Antibody variants against a Bradyrhizobium DUF6894 domain-containing protein

The target is a DUF6894 domain-containing protein from Bradyrhizobium: MVRYFFDIRDDTGLYADEEGLEFQTQREAEIEATQTLSGLARDLAAHEDRTDVAIEVRTDAGRVFQAALIFEPPTTKE

The starting antibody Fv, with each chain numbered sequentially: VH: QVQLVQSGAEVKKPGASVKVSCKASGYTFTSSTLHWVRQAPGQGLEWMGRIDPENGETKYAPRLQDRVTMTRDTSTSTVYMELSSLRSEDTAVYYCARLVRPVLPSSTAMDYWGQGTTVTVSS VL: DVVMTQSPLSLPVTLGQPASISCKSSQSFYREYRLSAFNWFQQRPGQSPRRLIYKGSTRDSGVPDRFSGSGSGTDFTLKISRVEAEDVGVYYCMQQLKAPLTFGQGTRLEIK

A model of the two together, with the target as the first chain:
Amino acid sequence: MVRYFFDIRDDTGLYADEEGLEFQTQREAEIEATQTLSGLARDLAAHEDRTDVAIEVRTDAGRVFQAALIFEPPTTKE
Amino acid sequence: QVQLVQSGAEVKKPGASVKVSCKASGYTFTSSTLHWVRQAPGQGLEWMGRIDPENGETKYAPRLQDRVTMTRDTSTSTVYMELSSLRSEDTAVYYCARLVRPVLPSSTAMDYWGQGTTVTVSS
Amino acid sequence: DVVMTQSPLSLPVTLGQPASISCKSSQSFYREYRLSAFNWFQQRPGQSPRRLIYKGSTRDSGVPDRFSGSGSGTDFTLKISRVEAEDVGVYYCMQQLKAPLTFGQGTRLEIK
Repeated sequence: MVRYFFDIRDDTGLYADEEGLEFQTQREAEIEATQTLSGLARDLAAHEDRTDVAIEVRTDAGRVFQAALIFEPPTTKE
Repeated sequence: QVQLVQSGAEVKKPGASVKVSCKASGYTFTSSTLHWVRQAPGQGLEWMGRIDPENGETKYAPRLQDRVTMTRDTSTSTVYMELSSLRSEDTAVYYCARLVRPVLPSSTAMDYWGQGTTVTVSS
Repeated sequence: DVVMTQSPLSLPVTLGQPASISCKSSQSFYREYRLSAFNWFQQRPGQSPRRLIYKGSTRDSGVPDRFSGSGSGTDFTLKISRVEAEDVGVYYCMQQLKAPLTFGQGTRLEIK
């Protein structure tokens, strides 16, 4: 079992997860991050705000991976 | 235990600059943004900006962005806020803070605030 | 900028009586992600602020159960069921949905 921490980044900053969740494999942590990001994406889609958001995943040994929703605004009129 | 310890009170004249420090301990310094918030006497709270300690990236309140600079020193786990061209209305208590966004069910992180640094700007 | 508007700004209350503070936002905090950006803070005289309630209604650790938060969308309420002397201070709502982070004007709670 390895403890994974799921930090949240948006335009207001990076917010540490101090509790974390334990998984036997990194694949399980990837699924958790993906499922969490899918929920955040649904929440963002319910609004006009086009905000980039990332889940930055680490262990005690350092950064492991991240999952992100990126909005790239158009270069022409909306 | 998480602590944010700020530098001591400052008395400054209009037009000068002030640099307030905030030393973090009890957590991984580079894992969380630090915010600066000030409070003029008898007034509410005003966000000044934030700094990401890992890479030094900043974002400032538009009202202050021409006068505020935030930096960090990862070797001492310290962030700095410098406010230039001081005016009497900059008299305030200045706080550094670690804020939280509990979007995960497992998140129980608490906010932590420095003790505050009084900056007095008087002619 | 997201505007947070509190009422009342001054709240004299008799010990043991209920208190209610309103916060209205210029933007909605619907659903989990956005709701997690809404907070209530308490600042006792001479102290740094501390978080009382996050996600609209979740009490922070060590906050007495006489404090409750409610609301969603743009309208939020902080209630104290029976005010005690230690509750004197200023209460702020705060948003961290978009920079610049913004606070309500503050509600000064006093014992009358």

All structures and binding effects described here are computed predictions, not measurements.

1. In the starting design, our first reference, heavy-chain T30 only grazes target L14. What does heavy-chain T30S do? Prediction: binding is essentially unchanged, and the reference stays. Serine grazes L14 too, while heavy-chain V103 gains contact with target L40. The threonine methyl group probably contributes little.

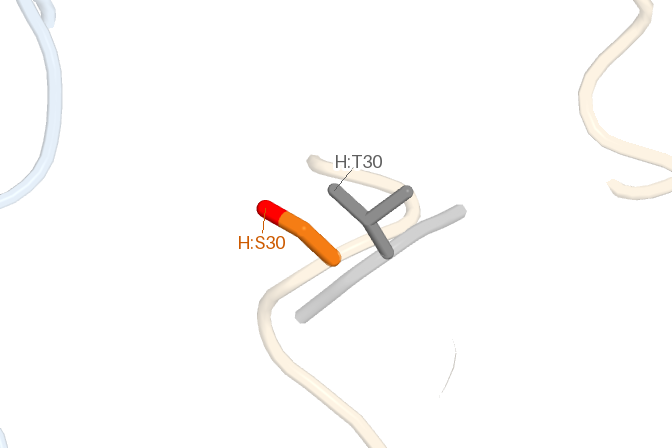
Heavy-chain T30S, with the old side chain gray and the new one orange; target residues, blue in the close-ups, are too distant to appear here. Each close-up shows one of several predicted models, with close polar atoms joined by dashes; the text counts only contacts that most of the models share.

2. Heavy-chain R98, in CDR-H3, forms a salt bridge with target E18. How does heavy-chain R98N fare? Prediction: the mutation impairs binding and is dropped. The variant cannot be placed reliably on the target, so its contacts are unknown. A short, neutral asparagine is unlikely to replace arginine as a partner for glutamate.

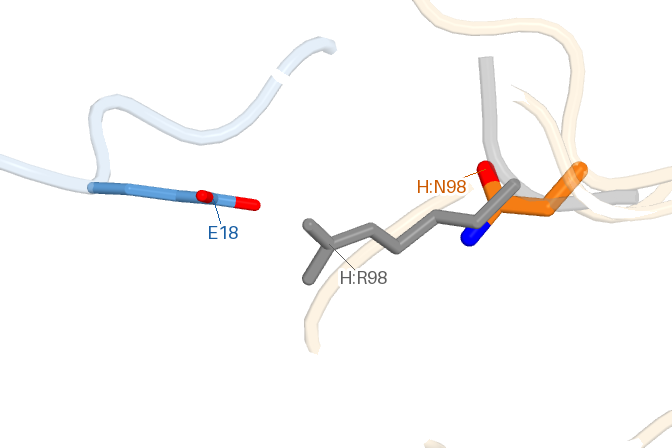
Heavy-chain R98N, shown with target E18.

3. Heavy-chain E54 makes a salt bridge with target R63, and light-chain L97 brushes target T12. What follows from heavy-chain E54A/light-chain L97H? Prediction: the pair is tolerated, without displacing the reference. Alanine has no lasting target contact, while histidine hydrogen-bonds to target D49. Other hydrogen bonds appear, from light-chain Y30 to the backbone of target A46 and from the light-chain Q96 backbone to target T12. Either the salt bridge matters little or the gains offset its loss.

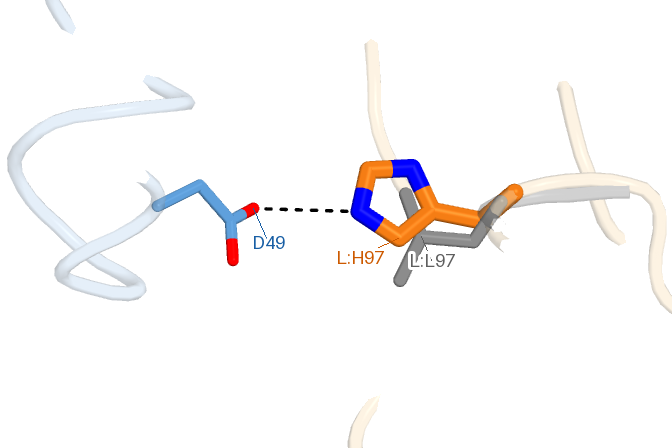
Light-chain L97H, shown with target D49.

4. Heavy-chain T33, in CDR-H1, lies against target strand residues G13 and L14 and hydrogen-bonds to the L14 backbone. What is the effect of heavy-chain T33L? Prediction: it is damaging, and threonine stays. No dependable bound structure emerges. Leucine is larger and has no polar group, so it may fit poorly this close to the target's backbone.

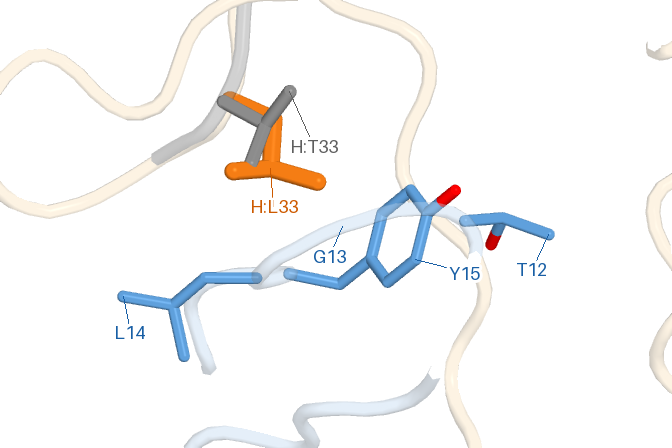
Heavy-chain T33L laid onto the reference pose, with target T12, G13, L14 and Y15.

5. Light-chain R34 rests against target H47 and forms a salt bridge with target D49, while heavy-chain T33 still lies along target G13 and L14. What about heavy-chain T33D/light-chain R34Y? Prediction: binding improves, and this variant becomes the reference. Aspartate, small and polar like threonine, keeps the strand contacts. Tyrosine gives up the salt bridge and settles against target helix residues L44 and H47, and light-chain K98 now pairs with D49. Heavy-chain S32 and R50 gain hydrogen bonds to the backbone of target L14 and T12, respectively. Better helix packing and strand bonding may both help, but neither mutation can be credited alone.

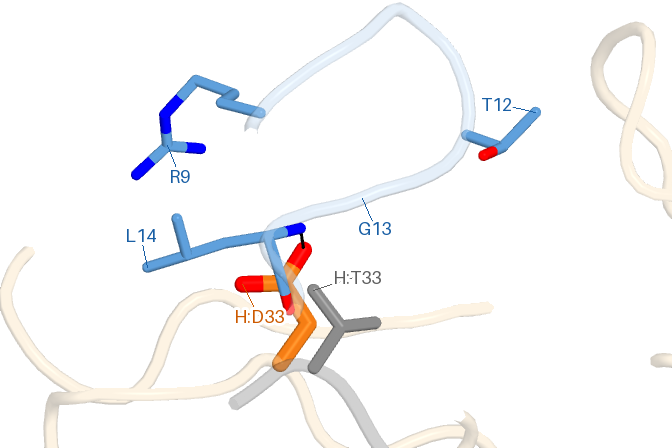
Heavy-chain T33D, shown with target R9, T12, G13 and L14.

6. In the new reference, heavy-chain T30 skims target L14 and R63, and heavy-chain E54 only just reaches R63. Does heavy-chain T30V/E54Q make a difference? Prediction: binding stays about level, and neither mutation is kept. Valine still skims L14, glutamine leans against R63, and heavy-chain T108 loses its hydrogen bond to target E19. Together with variant 3, this suggests that heavy-chain position 54 does not need a negative charge.

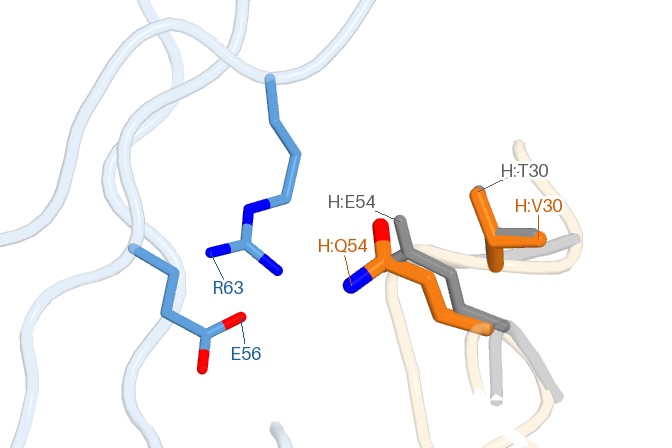
Heavy-chain T30V/E54Q, shown with target E56 and R63.

7. Heavy-chain S31 sits against target R58. What happens with heavy-chain S31V? Prediction: the mutation is neutral, so the reference holds. Valine keeps the R58 contact and also reaches target A16, but the added nonpolar contact seems to be worth little.

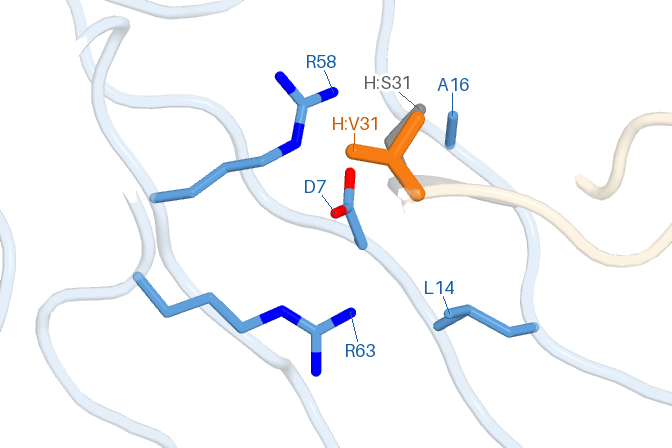
Heavy-chain S31V, with target residues including A16 and R58.

8. Heavy-chain D52, in CDR-H2, forms a salt bridge with target R9, and heavy-chain S31 touches target R58. How does heavy-chain S31N/D52Y compare? Prediction: the pair impairs binding and is set aside. Asparagine still touches R58, while tyrosine lies against target R9 and L14 without a charge pair. Heavy-chain S32 also loses its bond to the L14 backbone. Since position 31 accepts valine, D52Y is the likelier cause, though it is not tested alone.

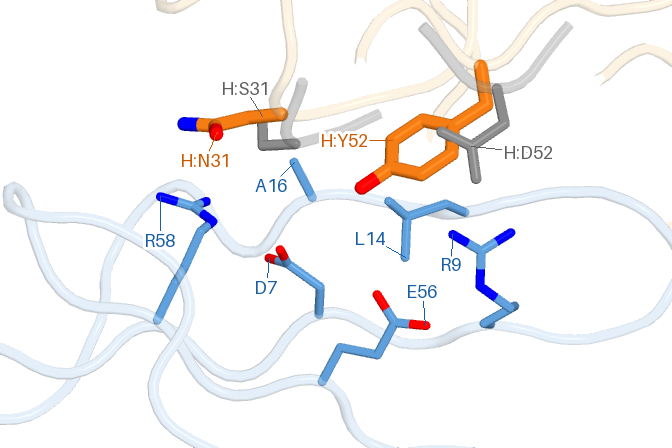
Heavy-chain S31N/D52Y, with target residues including R9, L14 and R58.

9. Light-chain Y30, in CDR-L1, has no persistent target contact in the reference. What does light-chain Y30D bring? Prediction: the mutation is advantageous and joins the reference. Aspartate hydrogen-bonds to target H47. Light-chain Y34 now touches and hydrogen-bonds to target D49, which loses its salt bridge with light-chain K98, and heavy-chain R101 gains contact with target I8. A short hydrogen-bond acceptor plausibly suits the histidine better than an unengaged ring does.

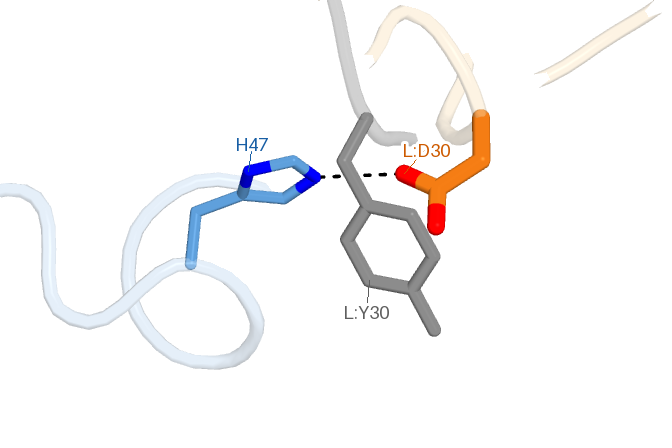
Light-chain Y30D, shown with target H47.

10. Light-chain Y33 lies against target helix residues L40, D43 and L44, hydrogen-bonds to target D10, and bonds to D43 through its backbone. What comes of light-chain Y33V? Prediction: binding is severely impaired, and tyrosine stays. Valine touches only L40 and D43, and this position's hydrogen bonds vanish. Neighbouring light-chain D30 and E32 also lose their bonds to target H47 and D43. Tyrosine probably anchors the loop, its ring covering the helix while its hydroxyl reaches a strand, a span that valine cannot match.

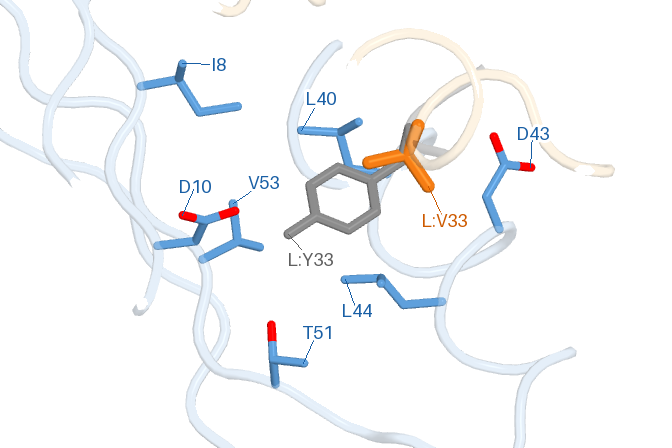
Light-chain Y33V, with target residues including D10, L40, D43 and L44.

11. Light-chain L97, in CDR-L3, makes only glancing contact with target T12. Where does light-chain L97F lead? Prediction: it is damaging and is not adopted. Phenylalanine meets target D49, heavy-chain S107 gains a hydrogen bond to target D17, and light-chain Y33 reaches target V53. These gains do not explain the result. One possibility is that the ring shields D49 from water without offering the hydrogen bond that histidine makes in variant 3.

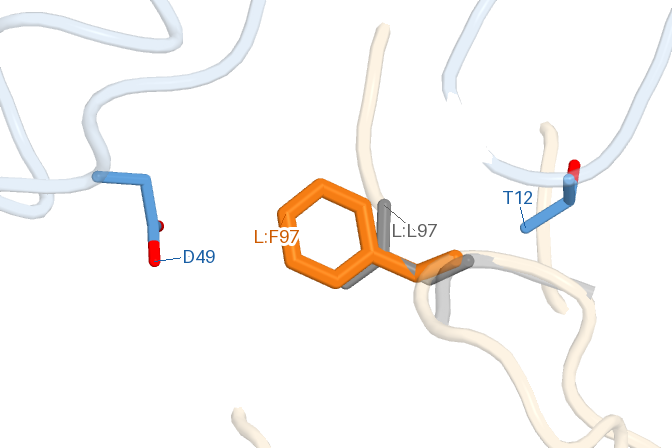
Light-chain L97F, shown with target T12 and D49.

12. Heavy-chain V100, in CDR-H3, lightly brushes target Y15. How does heavy-chain V100S turn out? Prediction: it improves binding, giving a new reference. Serine's contact with Y15 is just as faint. Heavy-chain T108 gains a backbone-to-backbone hydrogen bond with target E18, while heavy-chain R98 loses its packing against E18 but keeps the salt bridge. Serine's own contacts do not account for the gain, which may come from the loop settling differently.

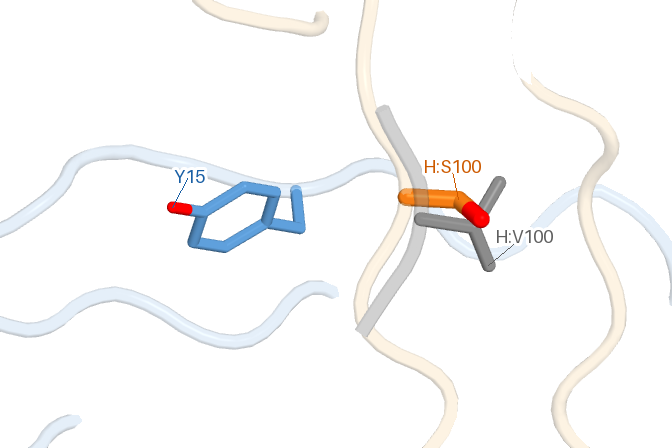
Heavy-chain V100S, shown with target Y15.

13. Light-chain S28 grazes target H47, while light-chain Y34 covers target D43, L44, H47 and D49 and hydrogen-bonds to D49. What does light-chain S28D/Y34F do? Prediction: the pair is tolerated but offers no clear advantage, so it is not carried forward. Aspartate rests against H47, which also gains a bond from the light-chain D30 backbone. Phenylalanine covers the same patch as tyrosine, without the D49 bond. The ring seems more important than its hydroxyl, although S28D could be masking a loss.

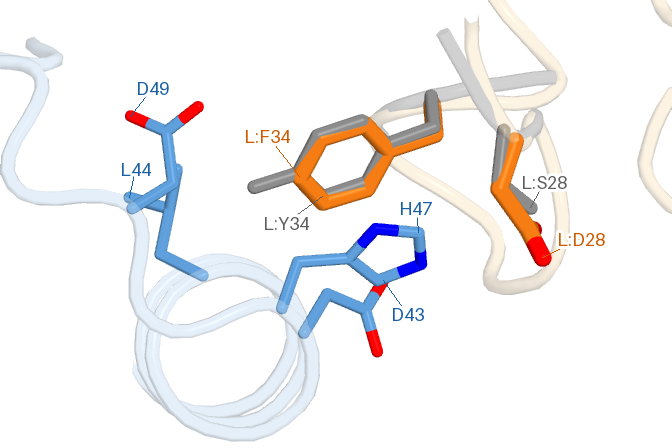
Light-chain S28D/Y34F, shown with target D43, L44, H47 and D49.

14. Light-chain Q96 hydrogen-bonds through its backbone to target T12. What should we expect of light-chain Q96M? Prediction: binding is impaired, and glutamine remains. Methionine lies against target Y15, and the T12 bond is gone. Heavy-chain R98 and Y112 gain contacts with target E18, but heavy-chain K59 loses its salt bridge to target D11 and heavy-chain R101 leaves target I8. The polar contacts lost at the D11 and T12 loop may outweigh the gains.

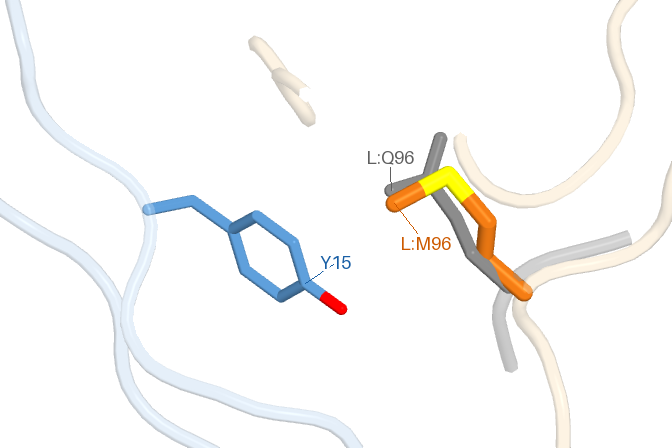
Light-chain Q96M, shown with target Y15.

15. Heavy-chain S32 hydrogen-bonds to the backbone of target L14. How does the interface respond to heavy-chain S32W? Prediction: the mutation is damaging, and the reference stands. Tryptophan contacts target A16 and E18 in place of that bond. Heavy-chain D33 loses its backbone pairing with L14, and heavy-chain R101 and L104 lose contact with target I8 and F6, respectively. The large ring probably pushes CDR-H1 off the strand.

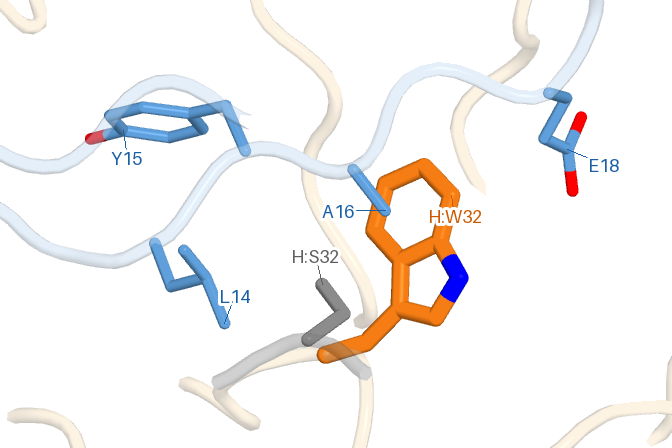
Heavy-chain S32W, shown with target L14, Y15, A16 and E18.

16. With heavy-chain S32 still bonded to the target L14 backbone, what does heavy-chain S32I do? Prediction: it greatly impairs binding and is discarded. Isoleucine touches target A16 but cannot make serine's hydrogen bond. Heavy-chain R101 again leaves target I8, while light-chain K98 regains its salt bridge with target D49. Isoleucine is smaller than tryptophan, so size alone is an unlikely explanation; the missing hydroxyl and the branching near the backbone may both count.

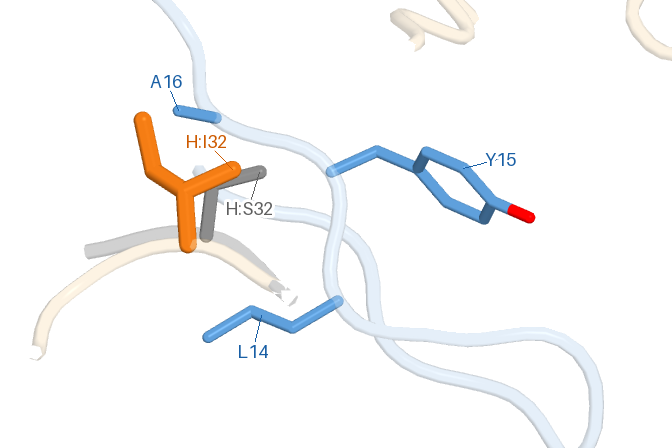
Heavy-chain S32I, shown with target L14, Y15 and A16.

The best design overall is variant 12, carrying heavy-chain T33D/V100S and light-chain Y30D/R34Y. It is predicted to bind far better than the start, with moderate confidence in the modelled interface.

Its sequence: VH: QVQLVQSGAEVKKPGASVKVSCKASGYTFTSSDLHWVRQAPGQGLEWMGRIDPENGETKYAPRLQDRVTMTRDTSTSTVYMELSSLRSEDTAVYYCARLSRPVLPSSTAMDYWGQGTTVTVSS VL: DVVMTQSPLSLPVTLGQPASISCKSSQSFDREYYLSAFNWFQQRPGQSPRRLIYKGSTRDSGVPDRFSGSGSGTDFTLKISRVEAEDVGVYYCMQQLKAPLTFGQGTRLEIK

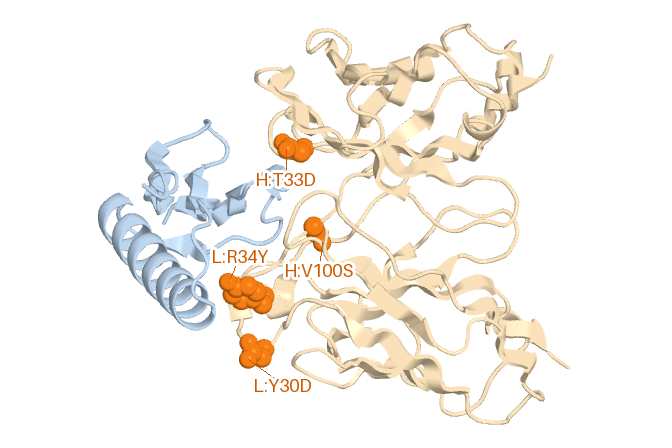
The final complex, with the target pale blue, the antibody pale orange and the side chains that differ from the start as orange spheres.

What does this target want from a binder? Along the target strand at G13 and L14, the predictions favor small, polar side chains that bond to the backbone: serine at heavy-chain 32, and aspartate or threonine at heavy-chain 33. They also favor keeping complementary charges, with heavy-chain D52, K59, R98 and R101 facing target R9, D11, E18 and D10, respectively, although only R98 is tested alone. In CDR-H3, serine is preferred to valine at heavy-chain 100, while the untested heavy-chain V103 and L104 supply nonpolar contact with target I8, F6 and T36.

At the target helix, the predictions favor tyrosine at light-chain 33, aspartate at light-chain 30 beside target H47, and probably an aromatic ring at light-chain 34. Heavy-chain 30, 31 and 54 appear more forgiving. The changes to avoid are bulky nonpolar residues at heavy-chain 32 and 33, shrinking light-chain Y33, removing the charge of heavy-chain R98 or probably D52, and placing methionine at light-chain 96 or phenylalanine at light-chain 97.